Researcher: The binder covers a surface of loops and one helix on a bacterial thioredoxin family protein. It is a nanobody, numbered sequentially along its chain rather than by an antibody scheme.

Target: MKVTIQYFEGCPHWRIADARLRSVLRDLSRNDVHVSLELIESPDHAARVGFHGSPTVLVDGRDPFATGAEPGGMTCRVYATEEGRQGAPTEAQLRTLFTDDKVRNPPN

Starting design: DVQLVESGGGLVQAGGSLRVSCAASGRISSVIIMGWFRQAPGKEREFVAAINRIVGSTYYADSVKGRFTISRDSAKNTVYLQMNSLKPEDTAVYYCAARNTGELKGAGDPSKYDYWGQGTQVTVSS

Predicted complex (target, then binder):
């Protein structure tokens, strides 16, 4: 499983997202998950990859937090969370994505 | 590689309450919206309720709004449908379904759901 954090330098909340994600994966013993960072360098780059704003978390190329209302482009992304609006997903939201994933322990 | 298992169906008197559950397993990262649909004999499958499992937002069909509540237990990868003030017209097989997207447009359309449970019977006697 590959997880990519997409960001641009104008929105530093990717550091919070990165730290939260790594803490959650460690707590769940998800050593099978590879986390990488992708710097979005320009509006053309953002358009090419369909960037939903900084930070974006992709799980195997899909954005599990996308609701269809994202403005996209070189923007700071806002997440609706149980704790209010934040610049990154909460640990609880991230934990919900990776708990009981059978890919880690396949039946055969 | 996602399994959905419904439980909690049964027989209940009109005006009564019942809670059905749907447990998700497998590739949980692909289970973003979980929803309930129902199908009575001779009718088309109709939307009941949905929840975005990640952000917690909820959506209801007009016919159940105010009577049914969808909720989640993220630690168990389970969603619940609490059905109160049940009527005979609520009698149906209730199906759990899931989408791999958080986009709410199309949440009421069964063709937009990627995974389906086998259903649980809810019967409301008059």
């Amino acid at each position: 499983m590959k997880v990519t954090i997409q960001y641009f330098e104008g929105c530093p909340h990717w550091r919070i997202a990165d730290a939260r994600l790594r803490s959650v994966l460690r707590d769940l013993s998800r050593n099978d998950v590879h986390v990488s960072l992708e710097l979005i360098e320009s509006p053309d780059h953002a358009a090419r990859v369909g960037f939903h704003g900084s930070p974006t978390v992709l799980v195997d190329g899909r954005d599990p937090f996308a609701t269809g209302a994202e403005p996209g482009g070189m923007t700071c992304r806002v997440y609706a969370t149980e704790e209010g609006r934040q610049g990154a997903p909460t640990e609880a939201q991230l934990r919900t994505l990776f708990t009981d994933d059978k890919v880690r322990n396949p039946p055969n | 590689d996602v399994q959905l298992v419904e439980s909690g169906g049964g027989l209940v008197q009109a005006g009564g309450s019942l809670r059905v559950s749907c447990a998700a397993s497998g590739r949980i990262s692909s289970v973003i919206i979980m929803g309930w649909f129902r199908q009575a004999p001779g009718k088309e499958r109709e939307f009941v309720a949905a929840i975005n499992r990640i952000v917690g937002s909820t959506y209801y069909a007009d016919s159940v709004k105010g009577r049914f509540t969808i909720s989640r237990d993220s630690a168990k990868n389970t969603v619940y449908l609490q059905m109160n003030s049940l009527k005979p017209e609520d009698t149906a097989v209730y199906y759990c379904a899931a989408r791999n997207t958080g986009e709410l447009k199309g949440a009421g359309d069964p063709s937009k759901y990627d995974y389906w449970g086998q259903g649980t019977q809810v019967t409301v006697s008059s």

Modeller: Every structure and outcome here is computed, and none comes from a binding measurement. Changed residues are always the binder's, and the partners they touch are the target's. The template is the best design so far.

Researcher: The first round is Asn52His/Glu103Tyr. Asn52 in CDR2 has no steady partner, and Glu103 in CDR3 rests on Thr67.

Modeller: Predicted affinity is lower. Tyr103 covers Ala66, Thr67 and Gly68, while His52 only grazes that loop. The contacts don't explain the loss.

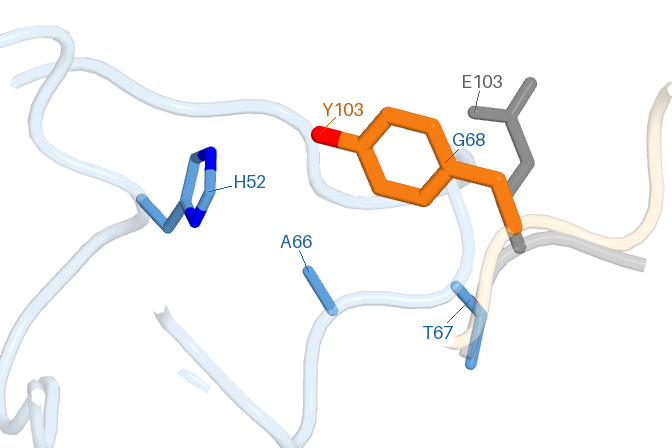
Glu103Tyr near target Ala66, Thr67 and Gly68, with the old side chain gray, the new orange and the target blue. Throughout, dashed lines are the polar contacts of just the one model drawn; the description keeps to bonds found in a majority of the models.

Researcher: What about Arg27Thr/Asn100Ala/Leu104Tyr? Arg27 in CDR1 forms a salt bridge with Asp60. In CDR3, Asn100 lies against Arg62 and Leu104 brushes Thr67.

Modeller: It is predicted to bind far worse, with no reliable placement on the target. Losing the charge pair may contribute.

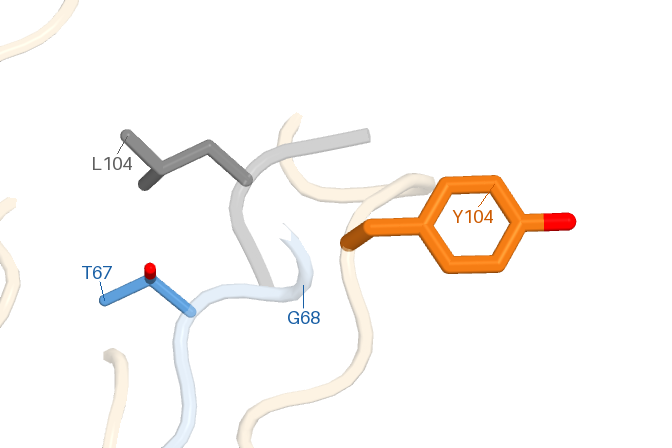
Leu104Tyr overlaid on the template's pose, near target Thr67 and Gly68.

Researcher: Arg27Trp/Asn100Glu/Gly102Ile changes the same Asp60 and Arg62 partners, plus Gly102, which makes a backbone hydrogen bond with Ala66.

Modeller: The set is predicted to be strongly deleterious, and the pose is uncertain. Tryptophan cannot supply the salt bridge, and branched isoleucine may not fit where glycine does.

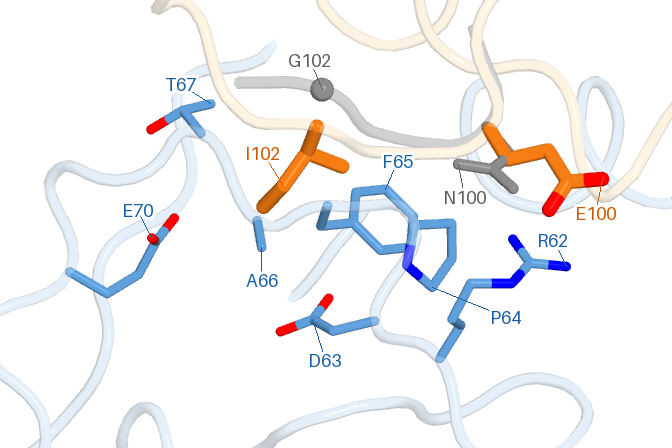
Gly102Ile/Asn100Glu overlaid on the template's pose, near target Arg62 and Ala66.

Researcher: And Arg27Leu/Ser29Thr/Arg53Gly? Besides the Arg27 bridge, Ser29 pairs backbones with Leu97, and Arg53 lies on Thr96, hydrogen-bonding to its backbone.

Modeller: Predicted affinity is much lower, and no dependable pose emerges. Removing both arginines plausibly releases two separate anchors.

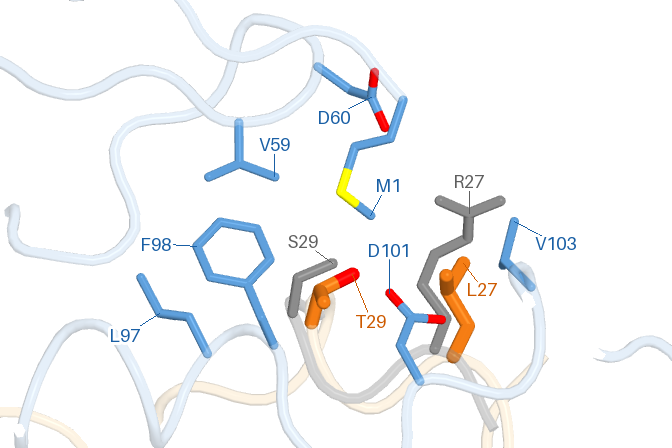
Ser29Thr/Arg27Leu overlaid on the template's pose, near target Asp60 and Leu97.

Researcher: Next is Asn52His/Ile54Pro. Asn52 lacks a partner. Ile54 sits against Phe65, Gln93, Thr96 and Leu97, with a backbone hydrogen bond to Gln93.

Modeller: This is predicted to bind better and becomes the template. Pro54 keeps Phe65, Leu97 and the Gln93 bond, and His52 bonds to Ala66's backbone. Binder Leu104 gains packing and a backbone bond with Thr67, though Ser74 stops packing against Thr96. Proline may stiffen CDR2 and position the histidine, which formed no such bond in the first round.

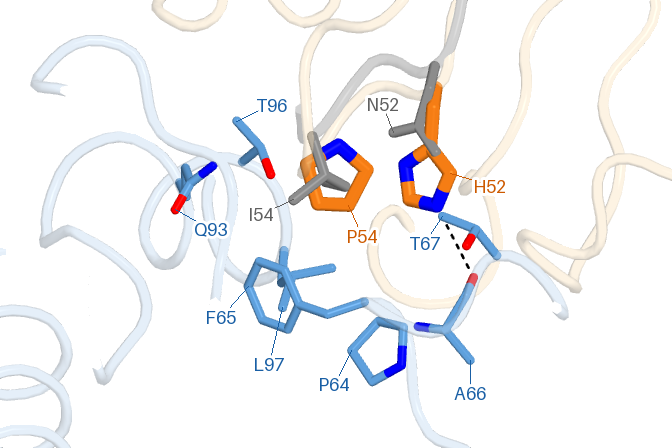
Ile54Pro/Asn52His near target Phe65, Ala66, Gln93 and Leu97.

Researcher: How does Ile28Met/Glu103Tyr/Leu104Ile fare? Ile28 skims Thr96, Leu97, Thr99 and Asp101, Glu103 skims Ala66 through Gly68, and Leu104 holds Thr67.

Modeller: It is predicted to be about neutral, so the template stays. Met28 packs against Thr99 and Tyr103 against its loop, but Ile104 hardly reaches Thr67. Binder His52 loses its Ala66 bond and Pro54 its Leu97 contact. Gains and losses seem to cancel.

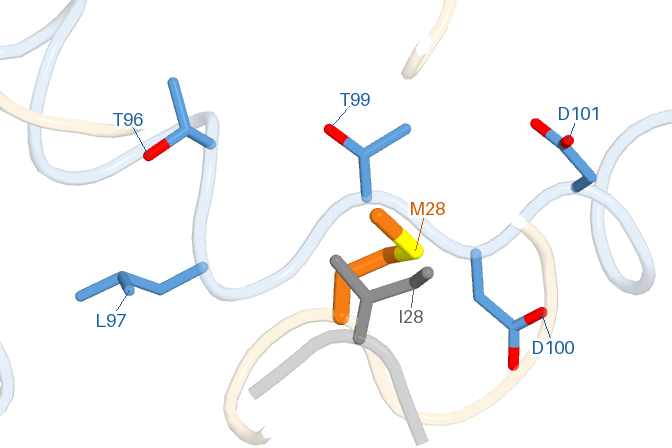
Ile28Met near target Leu97 and Thr99.

Researcher: Consider Ile28Val/Ser29Arg/Pro54Ile. Ile28 is loosely engaged around Thr99, Ser29 now just grazes Met1, Val59 and Leu97, and Pro54 meets Phe65, Leu97 and Gln93.

Modeller: Predicted affinity is far lower, without a trustworthy pose. The starting design accommodates Ile54, so a long, charged Arg29 beside nonpolar residues is a reasonable suspect.

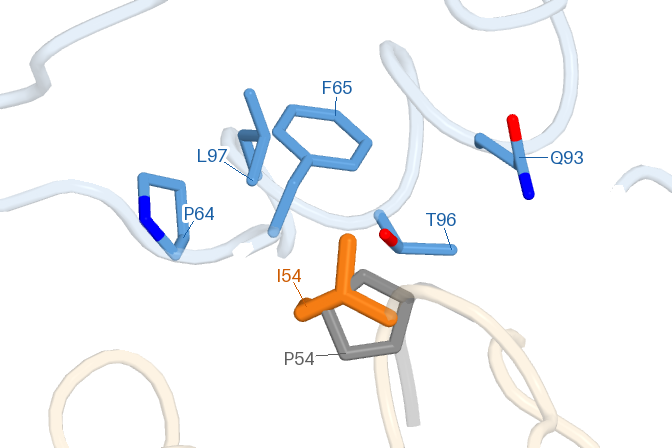
Pro54Ile near target Phe65, Gln93 and Leu97.

Researcher: Then Ile28Met/Asn100Gln/Lys112Glu? Ile28 has those same light contacts, Asn100 rests on Arg62, and Lys112 in CDR3 has no regular partner.

Modeller: Predicted affinity is higher, and all three carry forward. Met28 lies on Leu97 and Thr99 and makes a backbone hydrogen bond to Asp100. Gln100 hydrogen-bonds to Arg62, while Glu112 stays unengaged. Binder Gly26 also pairs backbones with Asp101, Gln3 meets Val103, and Asn77 adds a bond to Thr99. The longer side chains at 28 and 100 may reach better, though neither is tested alone.

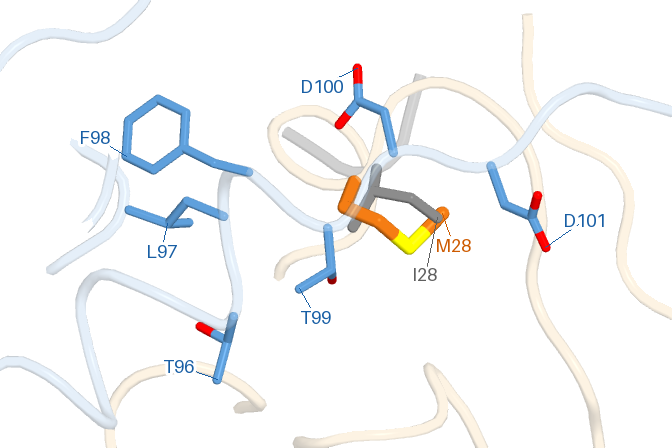
Ile28Met near target Leu97, Thr99 and Asp100.

Researcher: Gly26Val/Arg27Met/Leu104Lys alters the partners of Asp101, Asp60 and Thr67, respectively.

Modeller: That is predicted to bind much worse. Val26 and Met27 merely brush Asp100, and Lys104 brushes Thr67. Binder Gln3, Met28 and Arg53 also lose packing, despite new contacts from Pro54 to Pro64 and Val55 to Gln93. Giving up the salt bridge and backbone bonds probably outweighs those gains.

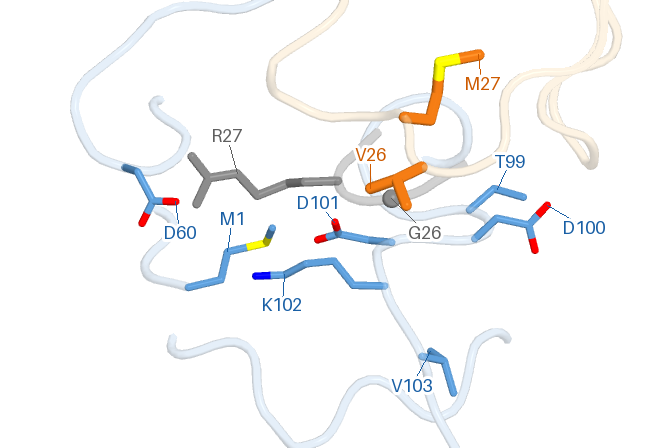
Gly26Val/Arg27Met near target Asp60, Asp100 and Asp101.

Researcher: What of Gly26Trp/Pro54Val/Gln100Arg? Gly26 bonds to Asp101, Pro54 sits on Phe65 and Leu97, and Gln100 bonds to Arg62.

Modeller: Predicted affinity is much lower, and the placement is unresolved. Arg100 could repel target Arg62, and tryptophan could crowd the backbone pairing.

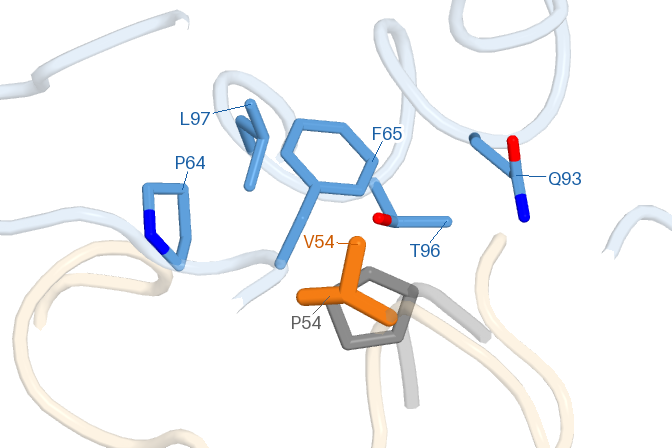
Pro54Val near target Phe65, Gln93 and Leu97.

Researcher: Now Arg27Tyr/Gln100Tyr/Gly102Trp. Arg27 holds Asp60, Gln100 holds Arg62, and Gly102 lightly touches Ala66 and Thr67.

Modeller: These are predicted to be highly deleterious together, leaving no credible pose. The rings remove the charge pair and may be too bulky beside this target loop.

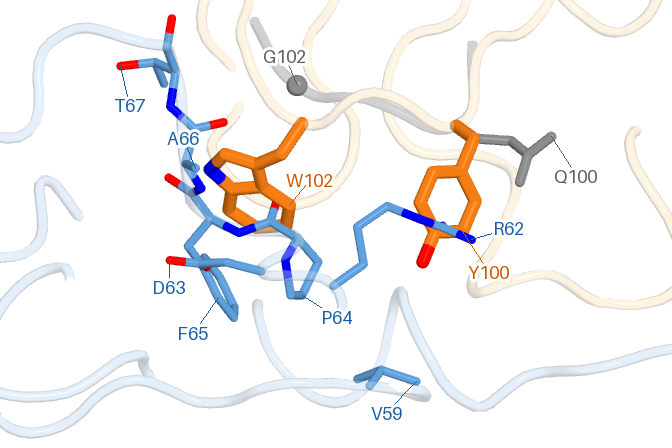
Gly102Trp/Gln100Tyr overlaid on the template's pose, near target Arg62, Ala66 and Thr67.

Researcher: And Ser29Thr/Ser30Glu/Arg53Lys? Ser29 bonds to Leu97's backbone, Ser30 has no steady contact, and Arg53 grips Thr96.

Modeller: The variant is predicted to bind far worse. Thr29 packs against Met1, Val59 and Leu97 without the backbone bond, and Glu30 finds no partner. Lys53 scarcely meets Thr96, and binder Gln3 leaves Val103. Charge alone seems insufficient at 53, where arginine's broad, hydrogen-bonding tip may matter.

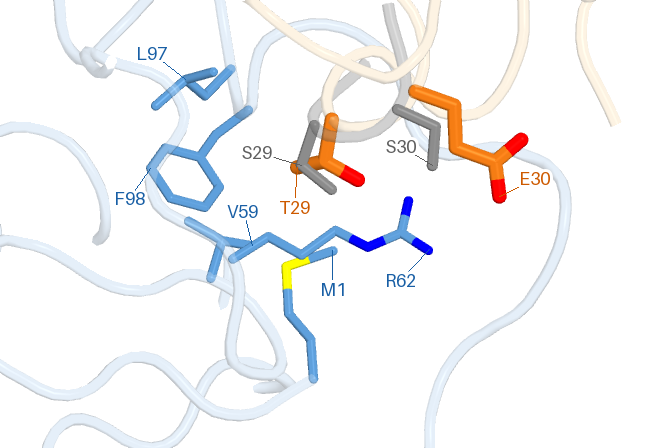
Ser29Thr/Ser30Glu near target Met1, Val59 and Leu97.

Researcher: Next, Ser30Phe/Glu103Tyr/Ala107Leu. Neither Ser30 nor Ala107 steadily contacts the target, and Glu103 skims Ala66 through Gly68.

Modeller: The combination is predicted to be beneficial and becomes the template. Tyr103 spreads over Ala66, Thr67 and Gly68, whose small side chains plausibly suit a flat ring. Phe30 and Leu107 have no steady partners. Tyr103 also appears in the first round's loss and a neutral round, so any benefit seems to depend on its company.

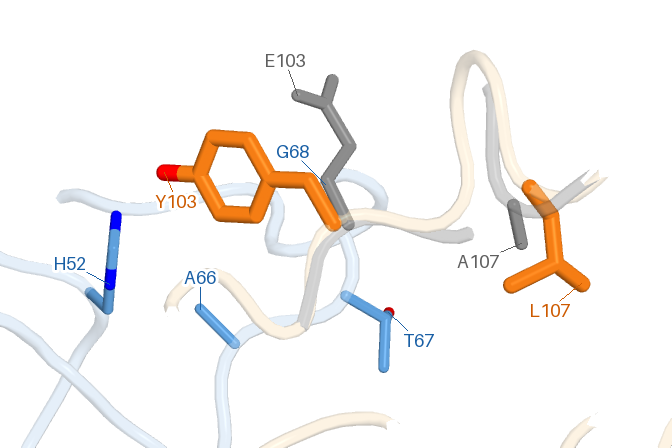
Glu103Tyr/Ala107Leu near target Ala66, Thr67 and Gly68.

Researcher: How about Val55Ala/Gln100Tyr/Gly102Tyr? Val55 rests on Phe65, Gln100 on Arg62, and Gly102 grazes Ala66 and Thr67.

Modeller: Predicted affinity is far lower, with the pose in doubt. Alanine offers Phe65 less surface, and the tyrosines may crowd CDR3 against the target.

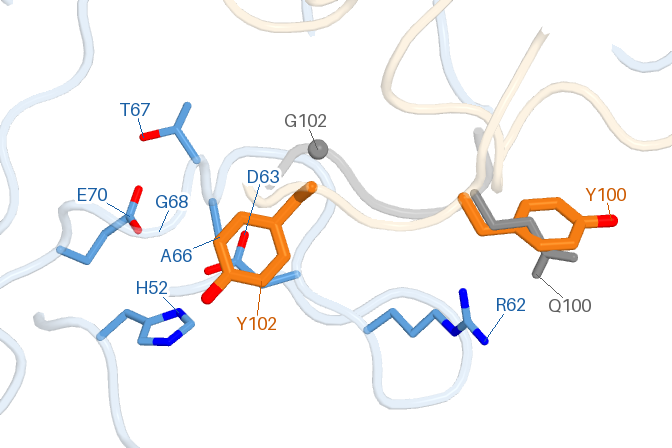
Gly102Tyr/Gln100Tyr overlaid on the template's pose, near target Arg62, Ala66 and Thr67.

Researcher: Arg53Leu/Pro54Ile/Tyr103His changes the residues covering Thr96, the Phe65 and Leu97 patch, and Ala66 through Gly68, respectively.

Modeller: It is predicted to bind much worse and has no convincing pose. Leucine's side chain cannot hydrogen-bond to Thr96, which may be part of the cost.

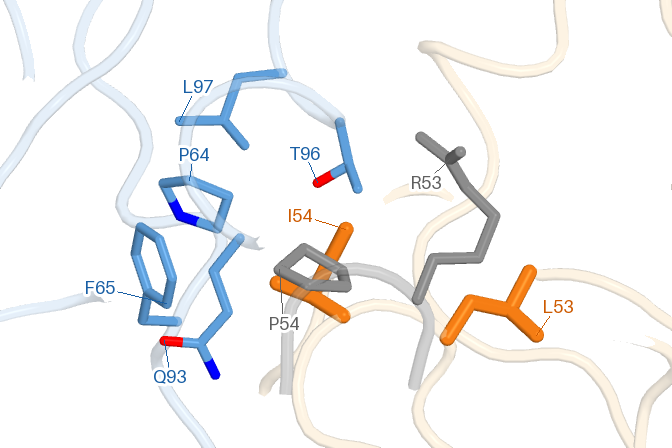
Pro54Ile/Arg53Leu near target Phe65, Thr96 and Leu97.

Researcher: What about Ser29Val/His52Ile/Pro54Gln? Ser29 bonds to Leu97, His52 now bonds to Pro64's backbone, and Pro54 covers Phe65 and Leu97.

Modeller: The changes are predicted to be strongly deleterious, and the complex is poorly defined. Isoleucine lacks histidine's hydrogen-bonding ring, and polar glutamine probably suits the nonpolar patch poorly.

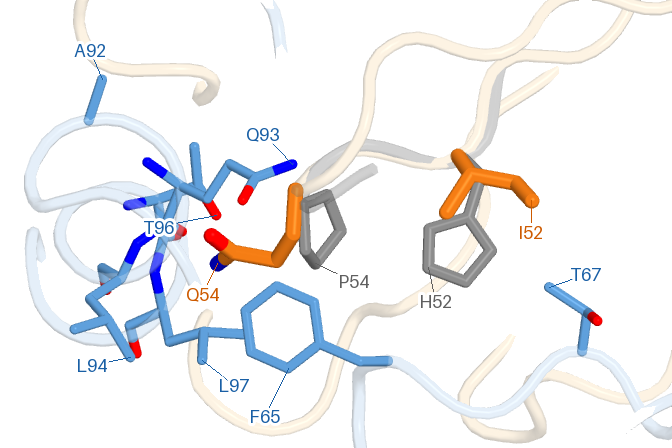
Pro54Gln/His52Ile overlaid on the template's pose, near target Phe65, Gln93 and Leu97.

Researcher: Then Met28Ile/His52Ser/Gln100Glu? Met28 engages Leu97, Thr99 and Asp100, His52 bonds to Pro64, and Gln100 to Arg62.

Modeller: Predicted affinity is much lower, with no settled pose. Glutamate might seem a natural partner for Arg62, yet both sets containing it fare badly. The shorter residues at 28 and 52 could also be responsible.

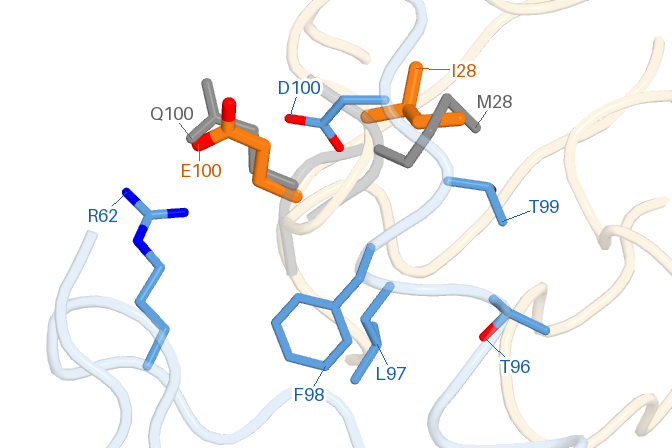
Met28Ile/Gln100Glu overlaid on the template's pose, near target Arg62, Leu97 and Thr99.

Researcher: Consider Ile32Leu/Pro54Ala. Ile32 in CDR1 lies against Pro64, and Pro54 meets Phe65, Leu97 and Gln93.

Modeller: This pair is predicted to bind far worse, and the binder shifts. Leu32 keeps Pro64, while Ala54 touches Pro64 and Phe65 but loses Leu97 and Gln93. Binder Gly26 loses Asp101, and Met28 loses Thr99 and Asp100. Small shape changes here apparently unseat CDR1.

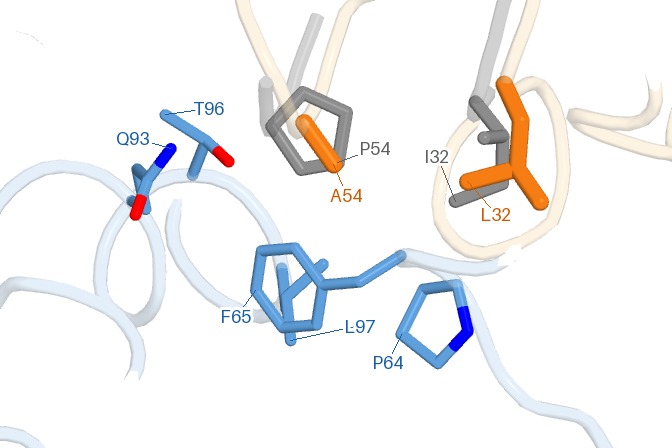
Pro54Ala/Ile32Leu near target Pro64, Phe65 and Leu97.

Researcher: And Arg53Glu/Pro54Ile, where Arg53 holds Thr96 and Pro54 sits on Phe65 and Leu97?

Modeller: Predicted affinity is far lower, and no reliable pose is found. Glutamate cannot donate a hydrogen bond to a backbone carbonyl as arginine can, though the proline's loss may also count.

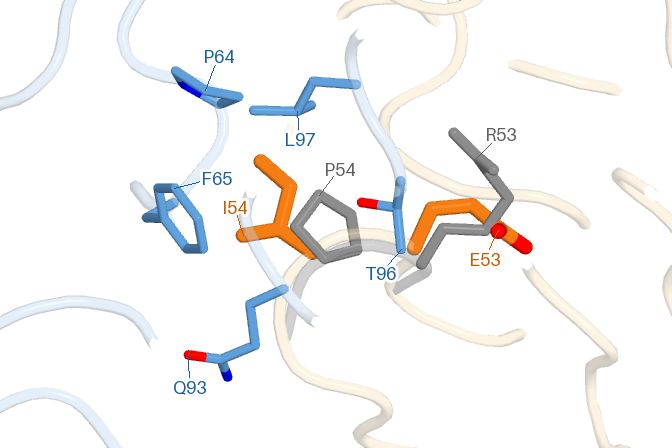
Pro54Ile/Arg53Glu overlaid on the template's pose, near target Phe65, Thr96 and Leu97.

Researcher: Which design is best overall?

Modeller: The one carrying Ile28Met/Ser30Phe/Asn52His/Ile54Pro/Asn100Gln/Glu103Tyr/Ala107Leu/Lys112Glu. It is predicted to bind far better than the start, with a confidently modelled interface.

Final design: DVQLVESGGGLVQAGGSLRVSCAASGRMSFVIIMGWFRQAPGKEREFVAAIHRPVGSTYYADSVKGRFTISRDSAKNTVYLQMNSLKPEDTAVYYCAARQTGYLKGLGDPSEYDYWGQGTQVTVSS

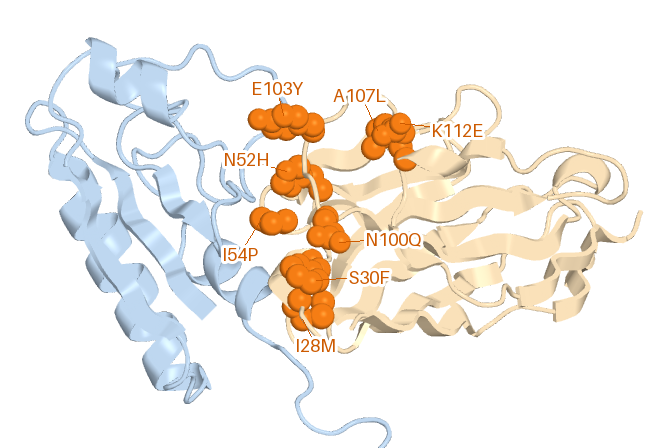
The final complex, with the target pale blue, the binder pale orange and side chains differing from the start as orange spheres.

Researcher: What does this target want from a binder?

Modeller: The predictions favor arginines at binder positions 27 and 53, facing target Asp60 and Thr96. They favor compact nonpolar residues, Ile32, Pro54 and Val55, over target Pro64, Phe65 and Leu97. In CDR1, small Gly26 and Ser29 and flexible Met28 make backbone bonds along target Leu97 to Asp101, supported by framework Asn77. On the target's Arg62 to Gly68 loop, they favor hydrogen bonding from His52 and neutral Gln100, with Tyr103 and Leu104 lying around Thr67.

They disfavor sets that replace either arginine, enlarge Gly26, Ser29 or Gly102, put a charge or ring at 100, or exchange Pro54 once it is in place. Every round combines changes, so these preferences for individual positions remain inferences.